# Fitting a minibinder to a charged and polar patch on a response regulator

How can a small protein grip a surface that offers little exposed hydrocarbon? This site on a response regulator transcription factor from Micrococcales mixes a few small nonpolar side chains with charged and hydrogen-bonding ones. A binder that pushes water away from those polar groups must offer them suitable partners in return.

The target, possibly a single domain of the protein: MRRGGEASRLIGVVGDPDAALAELTSRERQVLDLLAEGLSNGQIAQRLYISTKTASVHVSAILRKLGVASRTEAAVLATRQVA

The starting 90-residue minibinder: SKEEAMKELRDLISDMIKYIEEYKSAKEPEIQEIIDSLRRMLKEGKASEREVKRLKRRLERFVRRKGGGYTSSLLFFDQIIKEIRELEAQ

This is the structural model for those sequences.
Amino acid sequence: MRRGGEASRLIGVVGDPDAALAELTSRERQVLDLLAEGLSNGQIAQRLYISTKTASVHVSAILRKLGVASRTEAAVLATRQVA
Amino acid sequence: SKEEAMKELRDLISDMIKYIEEYKSAKEPEIQEIIDSLRRMLKEGKASEREVKRLKRRLERFVRRKGGGYTSSLLFFDQIIKEIRELEAQ
């Protein structure tokens, strides 16, 4: 668990990542998949026909729900999920 | 510019409505009332910081009683408030 026990209110102890992934909405899952492909927030916004600020809100929500500190950690969870 | 900021605010509120409607609990009357208020803001072209804060507190109370994954929706409210403040600071 990366920085989970220390200070960040956005990043808790990572529990069961499969359960956290199941809590994502359909839109959040779309955003996570594009994130895992390496798209920026602006590119995600263009792909989904939403504003860049909306994409940013979704990314923040995903990190919070997954209990991870970074886009990279979220992308890893999205690609590994069962391994 | 003020025109760009208005567009950002409208887009953000519109996107928030679509996002909230994806939740299973969105059918609850309390959530529908919040959605209706957001829709009125779009229709009337007016959104006040006070009213948005009030909607945020209503959602917070709903989450405390019923639970659920509305964390993203609360973040949307924070962004909307920020956009309203930027419009007023113009």

All structures and effects here are predicted by models, and none has been checked by experiment. Each design mutates the current lead, meaning the best binder so far, beginning with the starting sequence.

## The edge beside target K53

Is L12A + E83W an upgrade over the starting binder? No, it is predicted to be a large downgrade. Binder L12, on helix 1, only grazes target T54, while binder E83, on helix 4, forms a salt bridge with target K53. Alanine shortens the first side chain, and tryptophan replaces the second's charge with bulk. No reliable complex emerges, so neither mutation can be singled out.

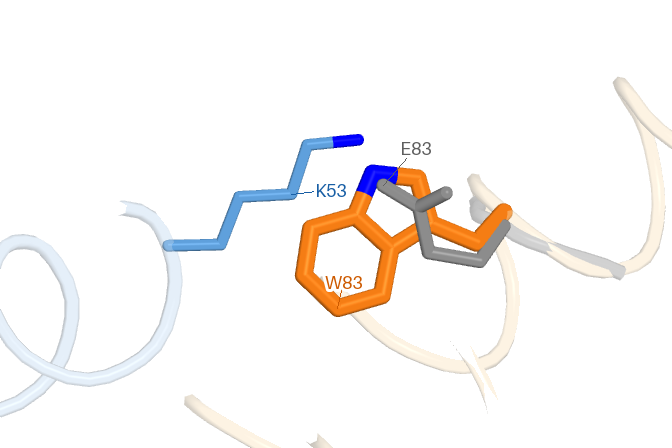
E83W beside target K53, overlaid on the earlier pose, with the old side chain gray, the new one orange and the target blue. Here and below, any dashes link polar atoms that lie close in one sampled model; the discussion ignores those that don't recur across predictions.

Does L12M alone make a worse binder? Yes, predicted binding is far worse, and the binder has no dependable placement. Losing leucine's faint contact with target T54 hardly explains that. Methionine is also nonpolar but unbranched and more flexible, so shape may matter here, perhaps for the binder's own packing.

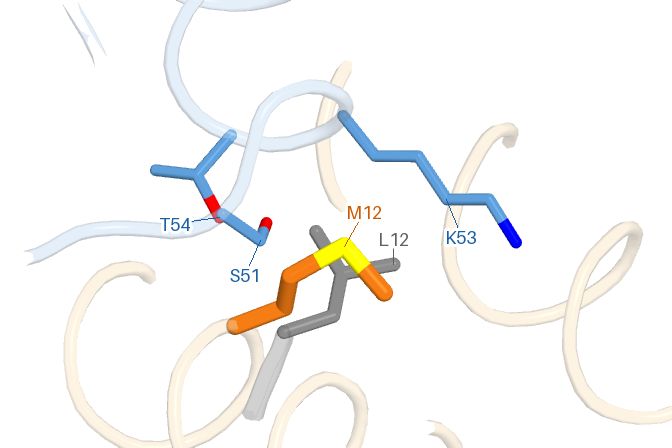
L12M with target S51, K53 and T54.

Would you regret ordering D11S + Y23L + E83F? Probably, as computed binding falls sharply. In the current lead, binder D11 brushes target S51, binder loop residue Y23 rests against target T25, and binder E83 pairs with target K53. Phenylalanine cannot keep that salt bridge, a plausible cost, but the new arrangement is too uncertain to interpret.

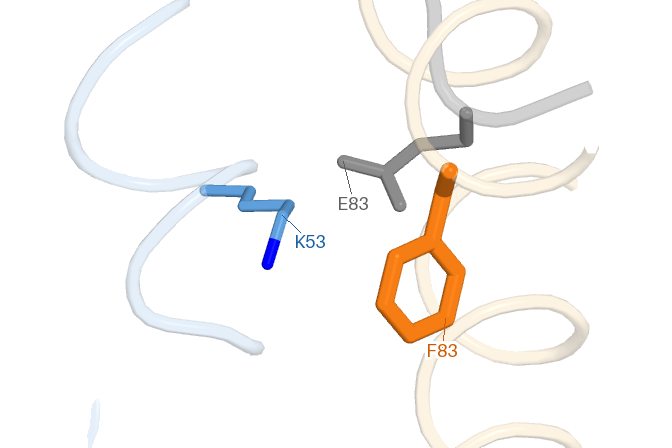
E83F next to target K53.

## The face around target V57 and H58, and its flanks

Is G69D + F76L an upgrade? Yes, predicted binding improves, and this design becomes the current lead. In a binder loop, G69 scarcely reaches target K65, whereas aspartate forms a salt bridge with it, despite lying near the negative target E28. On helix 4, leucine keeps phenylalanine's contacts with target T54 and V57 but gives up H58. Binder T71 also settles against target A61 and K65. The gain could come from the charge pair, the smaller side chain or both.

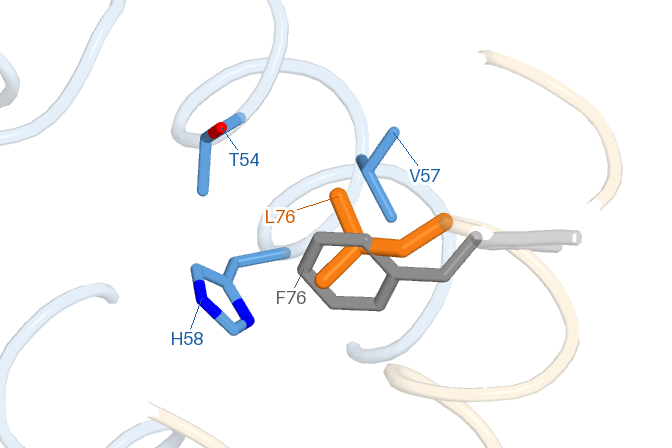
F76L with target T54, V57 and H58.

Is the binder worse after Y19S + S72K? Yes, it is modelled as much worse, with no convincing bound position. In the current lead, binder Y19 lies against target R27 and H58, and binder S72 hydrogen-bonds to target E28 and H58. Lysine might seem a natural partner for that glutamate, but it may be too long for serine's place. The simultaneous loss of the tyrosine ring leaves the cause open.

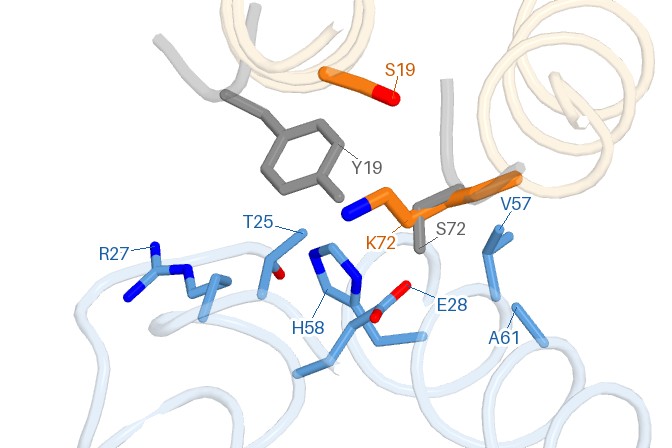
S72K and Y19S amid target T25, R27, E28, V57, H58 and A61.

Would Y19E + D69G + L76F be an order to regret? Probably, because predicted binding drops steeply. The reversions remove the salt bridge to target K65 and restore phenylalanine's contact with target H58. Binder E19 hydrogen-bonds to target T25 but brings negative charge close to target E28, and binder D15 loses its hold on target I50 and S51. Repulsion may be displacing helix 1, on top of the cost of undoing the earlier gain.

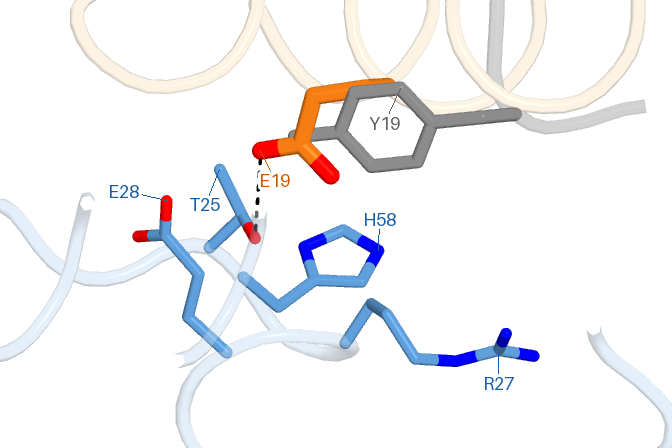
Y19E with target T25, R27, E28 and H58.

Does E83Q upgrade the current lead? No, it is a predicted downgrade. Glutamine is about the size of glutamate but neutral, and the salt bridge with target K53 becomes a hydrogen bond. Binder E8 picks up a salt bridge to that lysine, apparently without making up the loss. This single mutation suggests that the charge at binder position 83 is useful in itself.

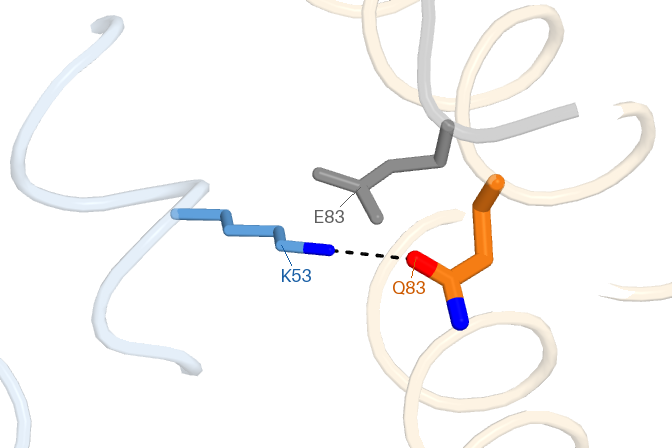
E83Q beside target K53.

Does L12V + Y19M + Y23F leave the binder worse off? No, it is expected to bind about the same, and the current lead stays. Binder L12 now leans on target K53, while the shorter valine only skims target S51, K53 and T54. Methionine at 19 keeps contact with target H58 but not R27, and phenylalanine at 23 loses target T25. Unless the effects cancel, neither tyrosine seems essential.

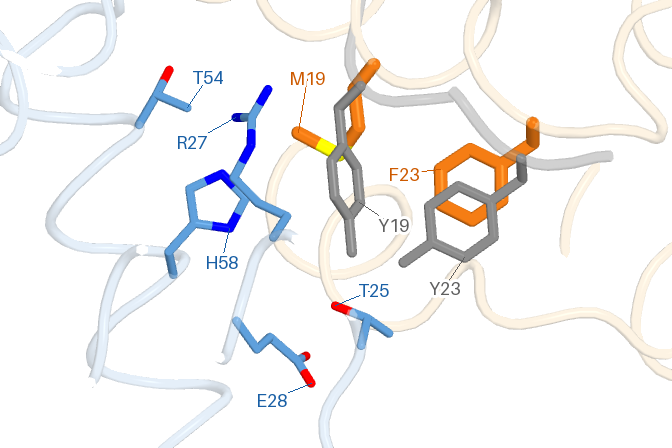
Y19M and Y23F with target T25, R27, E28, T54 and H58.

Might you regret choosing D69Q + S72N + L76Q? Probably, since modelled binding is far poorer and no trustworthy complex forms. Amides replace three different kinds of contact: a salt bridge to target K65, compact hydrogen bonds to target E28 and H58, and nonpolar packing against target T54 and V57. Glutamine is a poor chemical match for valine, but any of these mutations could contribute.

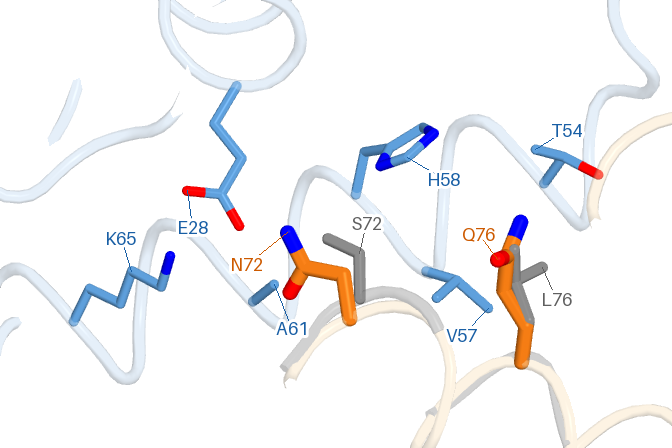
S72N and L76Q overlaid on the earlier pose, with target E28, T54, V57, H58, A61 and K65.

Is L12Q + T71V a step up? No, it is a long step down in predicted binding. Binder L12, against target K53, turns polar, while binder T71, against target A61 and K65, trades its hydroxyl for a methyl group. The new contacts cannot be assigned with confidence. Position 12 is already sensitive to methionine, so this result says little about valine at 71.

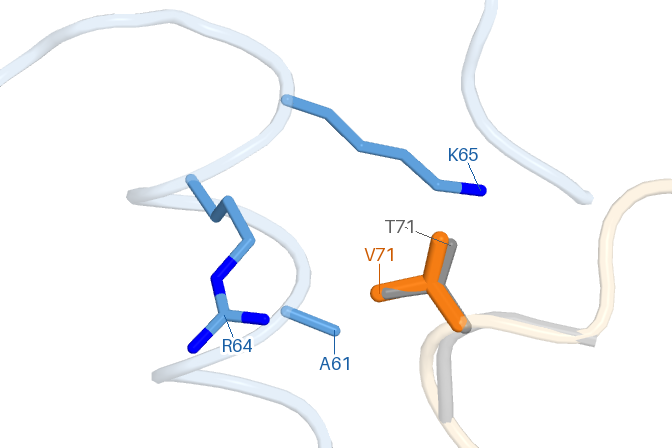
T71V overlaid on the earlier pose, near target A61, R64 and K65.

Is binding worse with D69G + Q79M? Yes, far worse by prediction, with the binder's position left unresolved. Glycine removes the charge that pairs with target K65 and may loosen the loop. Binder Q79 lies across target K53 and V57, where methionine offers more nonpolar surface but no amide. The starting binder docks with G69, which casts some suspicion on methionine without isolating it.

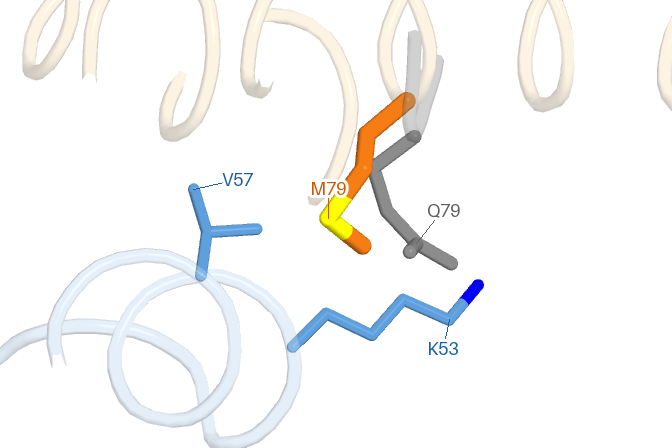
Q79M with target K53 and V57.

## Helix 1, its adjoining loop and its neighbors on helix 4

Would you regret ordering K18R + Y23D + K24P? No, predicted binding improves, making this the current lead. Binder K18 hardly meets target Y49, but arginine hydrogen-bonds to its backbone, though near the positive target R27. Aspartate at 23 gives up the contact with target T25, and position 24 has no lasting target contact before or after. The new hydrogen bond may help, or proline may stiffen the loop; their shares cannot be separated.

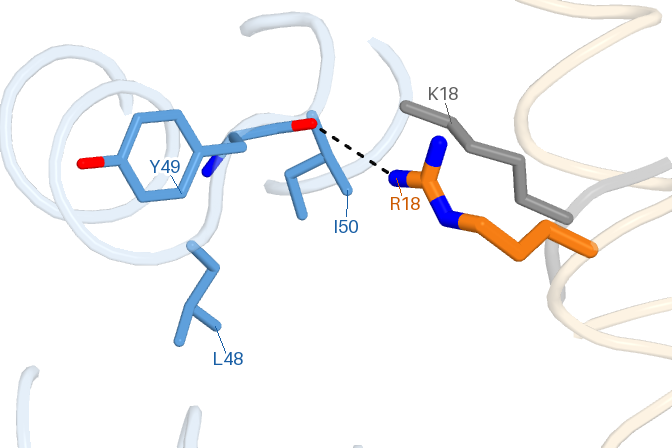
K18R with target L48, Y49 and I50.

Is Y19F + D69E + L76M an upgrade? No, the prediction is a severe downgrade. Phenylalanine loses tyrosine's hydrogen bond to target T25 and adds target I50 and T54 to its contacts with R27 and H58. Glutamate keeps the salt bridge to target K65 and touches target T25, while methionine still covers target T54 and V57. These seemingly reasonable contacts do not explain the size of the loss.

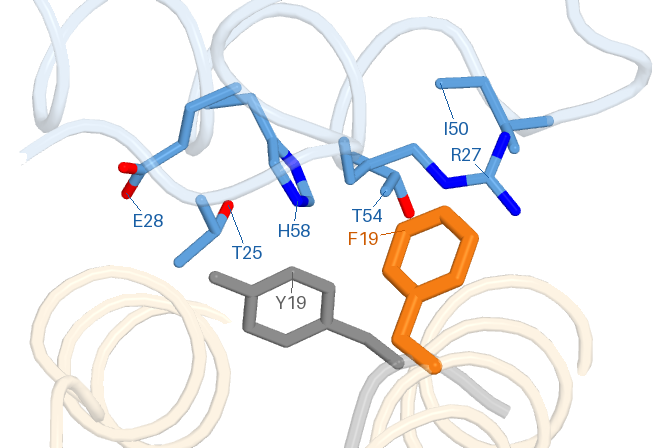
Y19F among target T25, R27, E28, I50, T54 and H58.

Does L12R + D15E + R18N give a worse binder? Yes, computed binding is much weaker, and no clear docking emerges. Binder D15 nestles against target I50 and T54, hydrogen-bonding to target S51 and T54. Glutamate's extra carbon could overshoot that network. However, arginine at 12 also puts positive charge beside target K53, and asparagine at 18 may fall short of the target Y49 backbone.

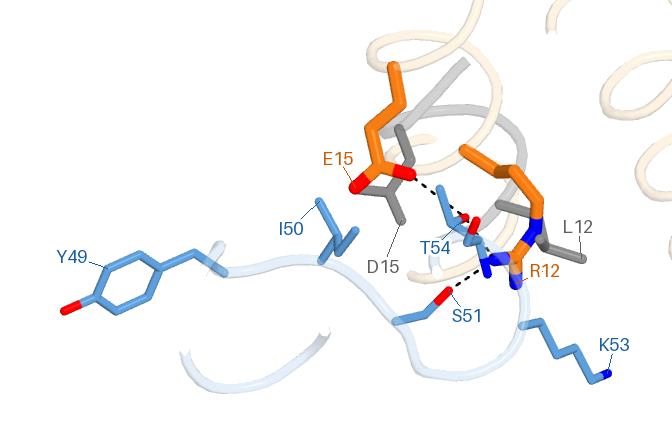
D15E and L12R with target Y49, I50, S51, K53 and T54.

Is S25T a mutation you would regret? Probably, for predicted binding worsens greatly. Neither side chain at this binder loop position makes steady contact with the target. Elsewhere, binder Y19 loses its hydrogen bond to target T25, binder D69 moves against that threonine, and binder Q79 leaves target V57. Threonine's branching may alter the loop and shift the interface indirectly.

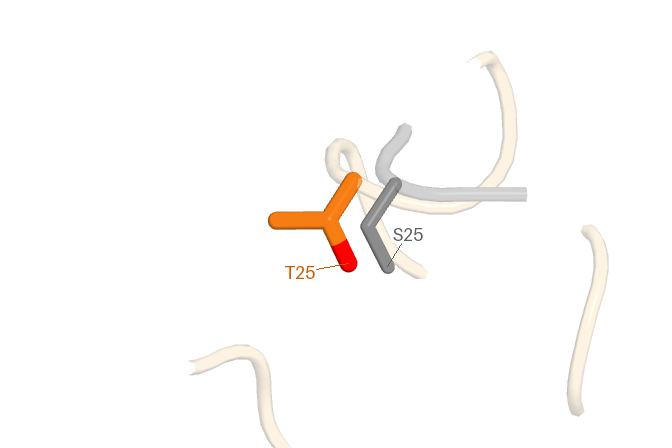
S25T in the binder, with no target residue close enough to draw.

Is Y19T an upgrade over the current lead? Yes, it is a predicted upgrade and is carried forward. Tyrosine hydrogen-bonds to target T25 and presses against target R27 and H58, whereas threonine merely grazes H58. Binder Q79 also shifts from target V57 to K53. Lost contacts do not explain a gain, but a smaller side chain may let the neighboring helices seat more comfortably.

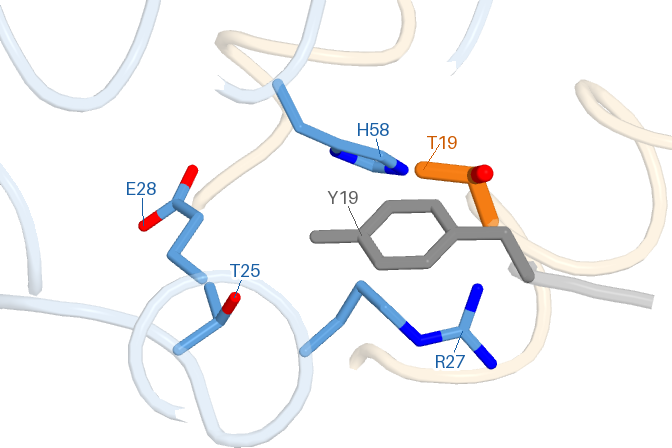
Y19T with target T25, R27, E28 and H58.

Is the binder worse after R18K + S72Y + E83L? Yes, it is predicted to be far worse and lacks a credible bound arrangement. Lysine retains the positive charge that R18 holds near target R27. Tyrosine may crowd the spot where serine bonds to target E28 and H58, and leucine cannot form a salt bridge with target K53. Either could hurt, though neither is tested alone.

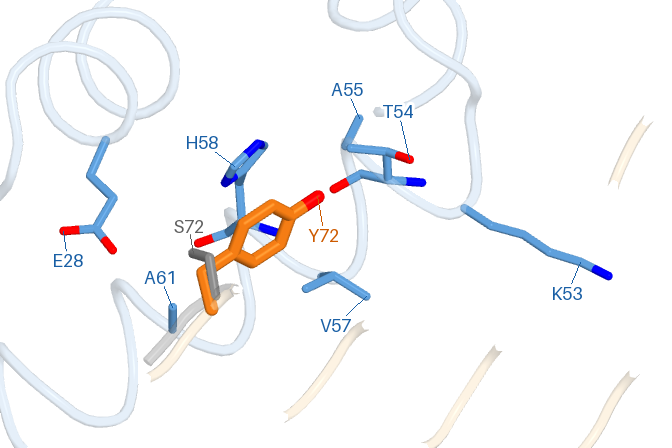
S72Y overlaid on the earlier pose, with nearby target residues including E28, V57 and H58.

## The interface as a whole

The best design overall carries K18R + Y19T + Y23D + K24P + G69D + F76L. Its interface is modelled with confidence, and its predicted binding is far better than the starting binder's.

Its sequence: SKEEAMKELRDLISDMIRTIEEDPSAKEPEIQEIIDSLRRMLKEGKASEREVKRLKRRLERFVRRKGGDYTSSLLLFDQIIKEIRELEAQ

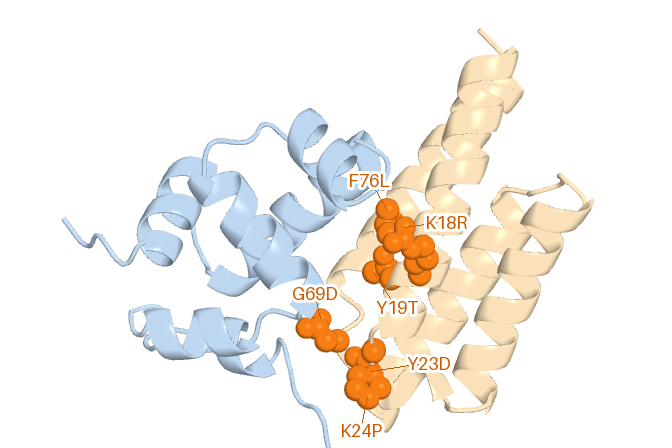
The whole final complex, with the target pale blue, the binder pale orange and side chains that differ from the start as orange spheres.

What does this target want from a binder? The predictions favor a modest nonpolar center, with binder L75 and L76 covering target V57 and its neighbors and binder T71 resting on target A61. Short polar side chains surround it: binder D15 bonds to target S51 and T54, and binder S72 to target E28 and H58. Acids meet the positive rim, pairing binder E22, D69 and E83 with target R27, K65 and K53, respectively. Of these pairs, only E83's is probed by a single mutation.

The predictions also favor leucine over methionine at binder position 12, threonine over tyrosine at 19, and serine over threonine at 25. They argue against neutralizing E83 and, less certainly because the mutations come in groups, against enlarging D15 or S72, making position 76 polar, or placing an acid at 19 beside target E28.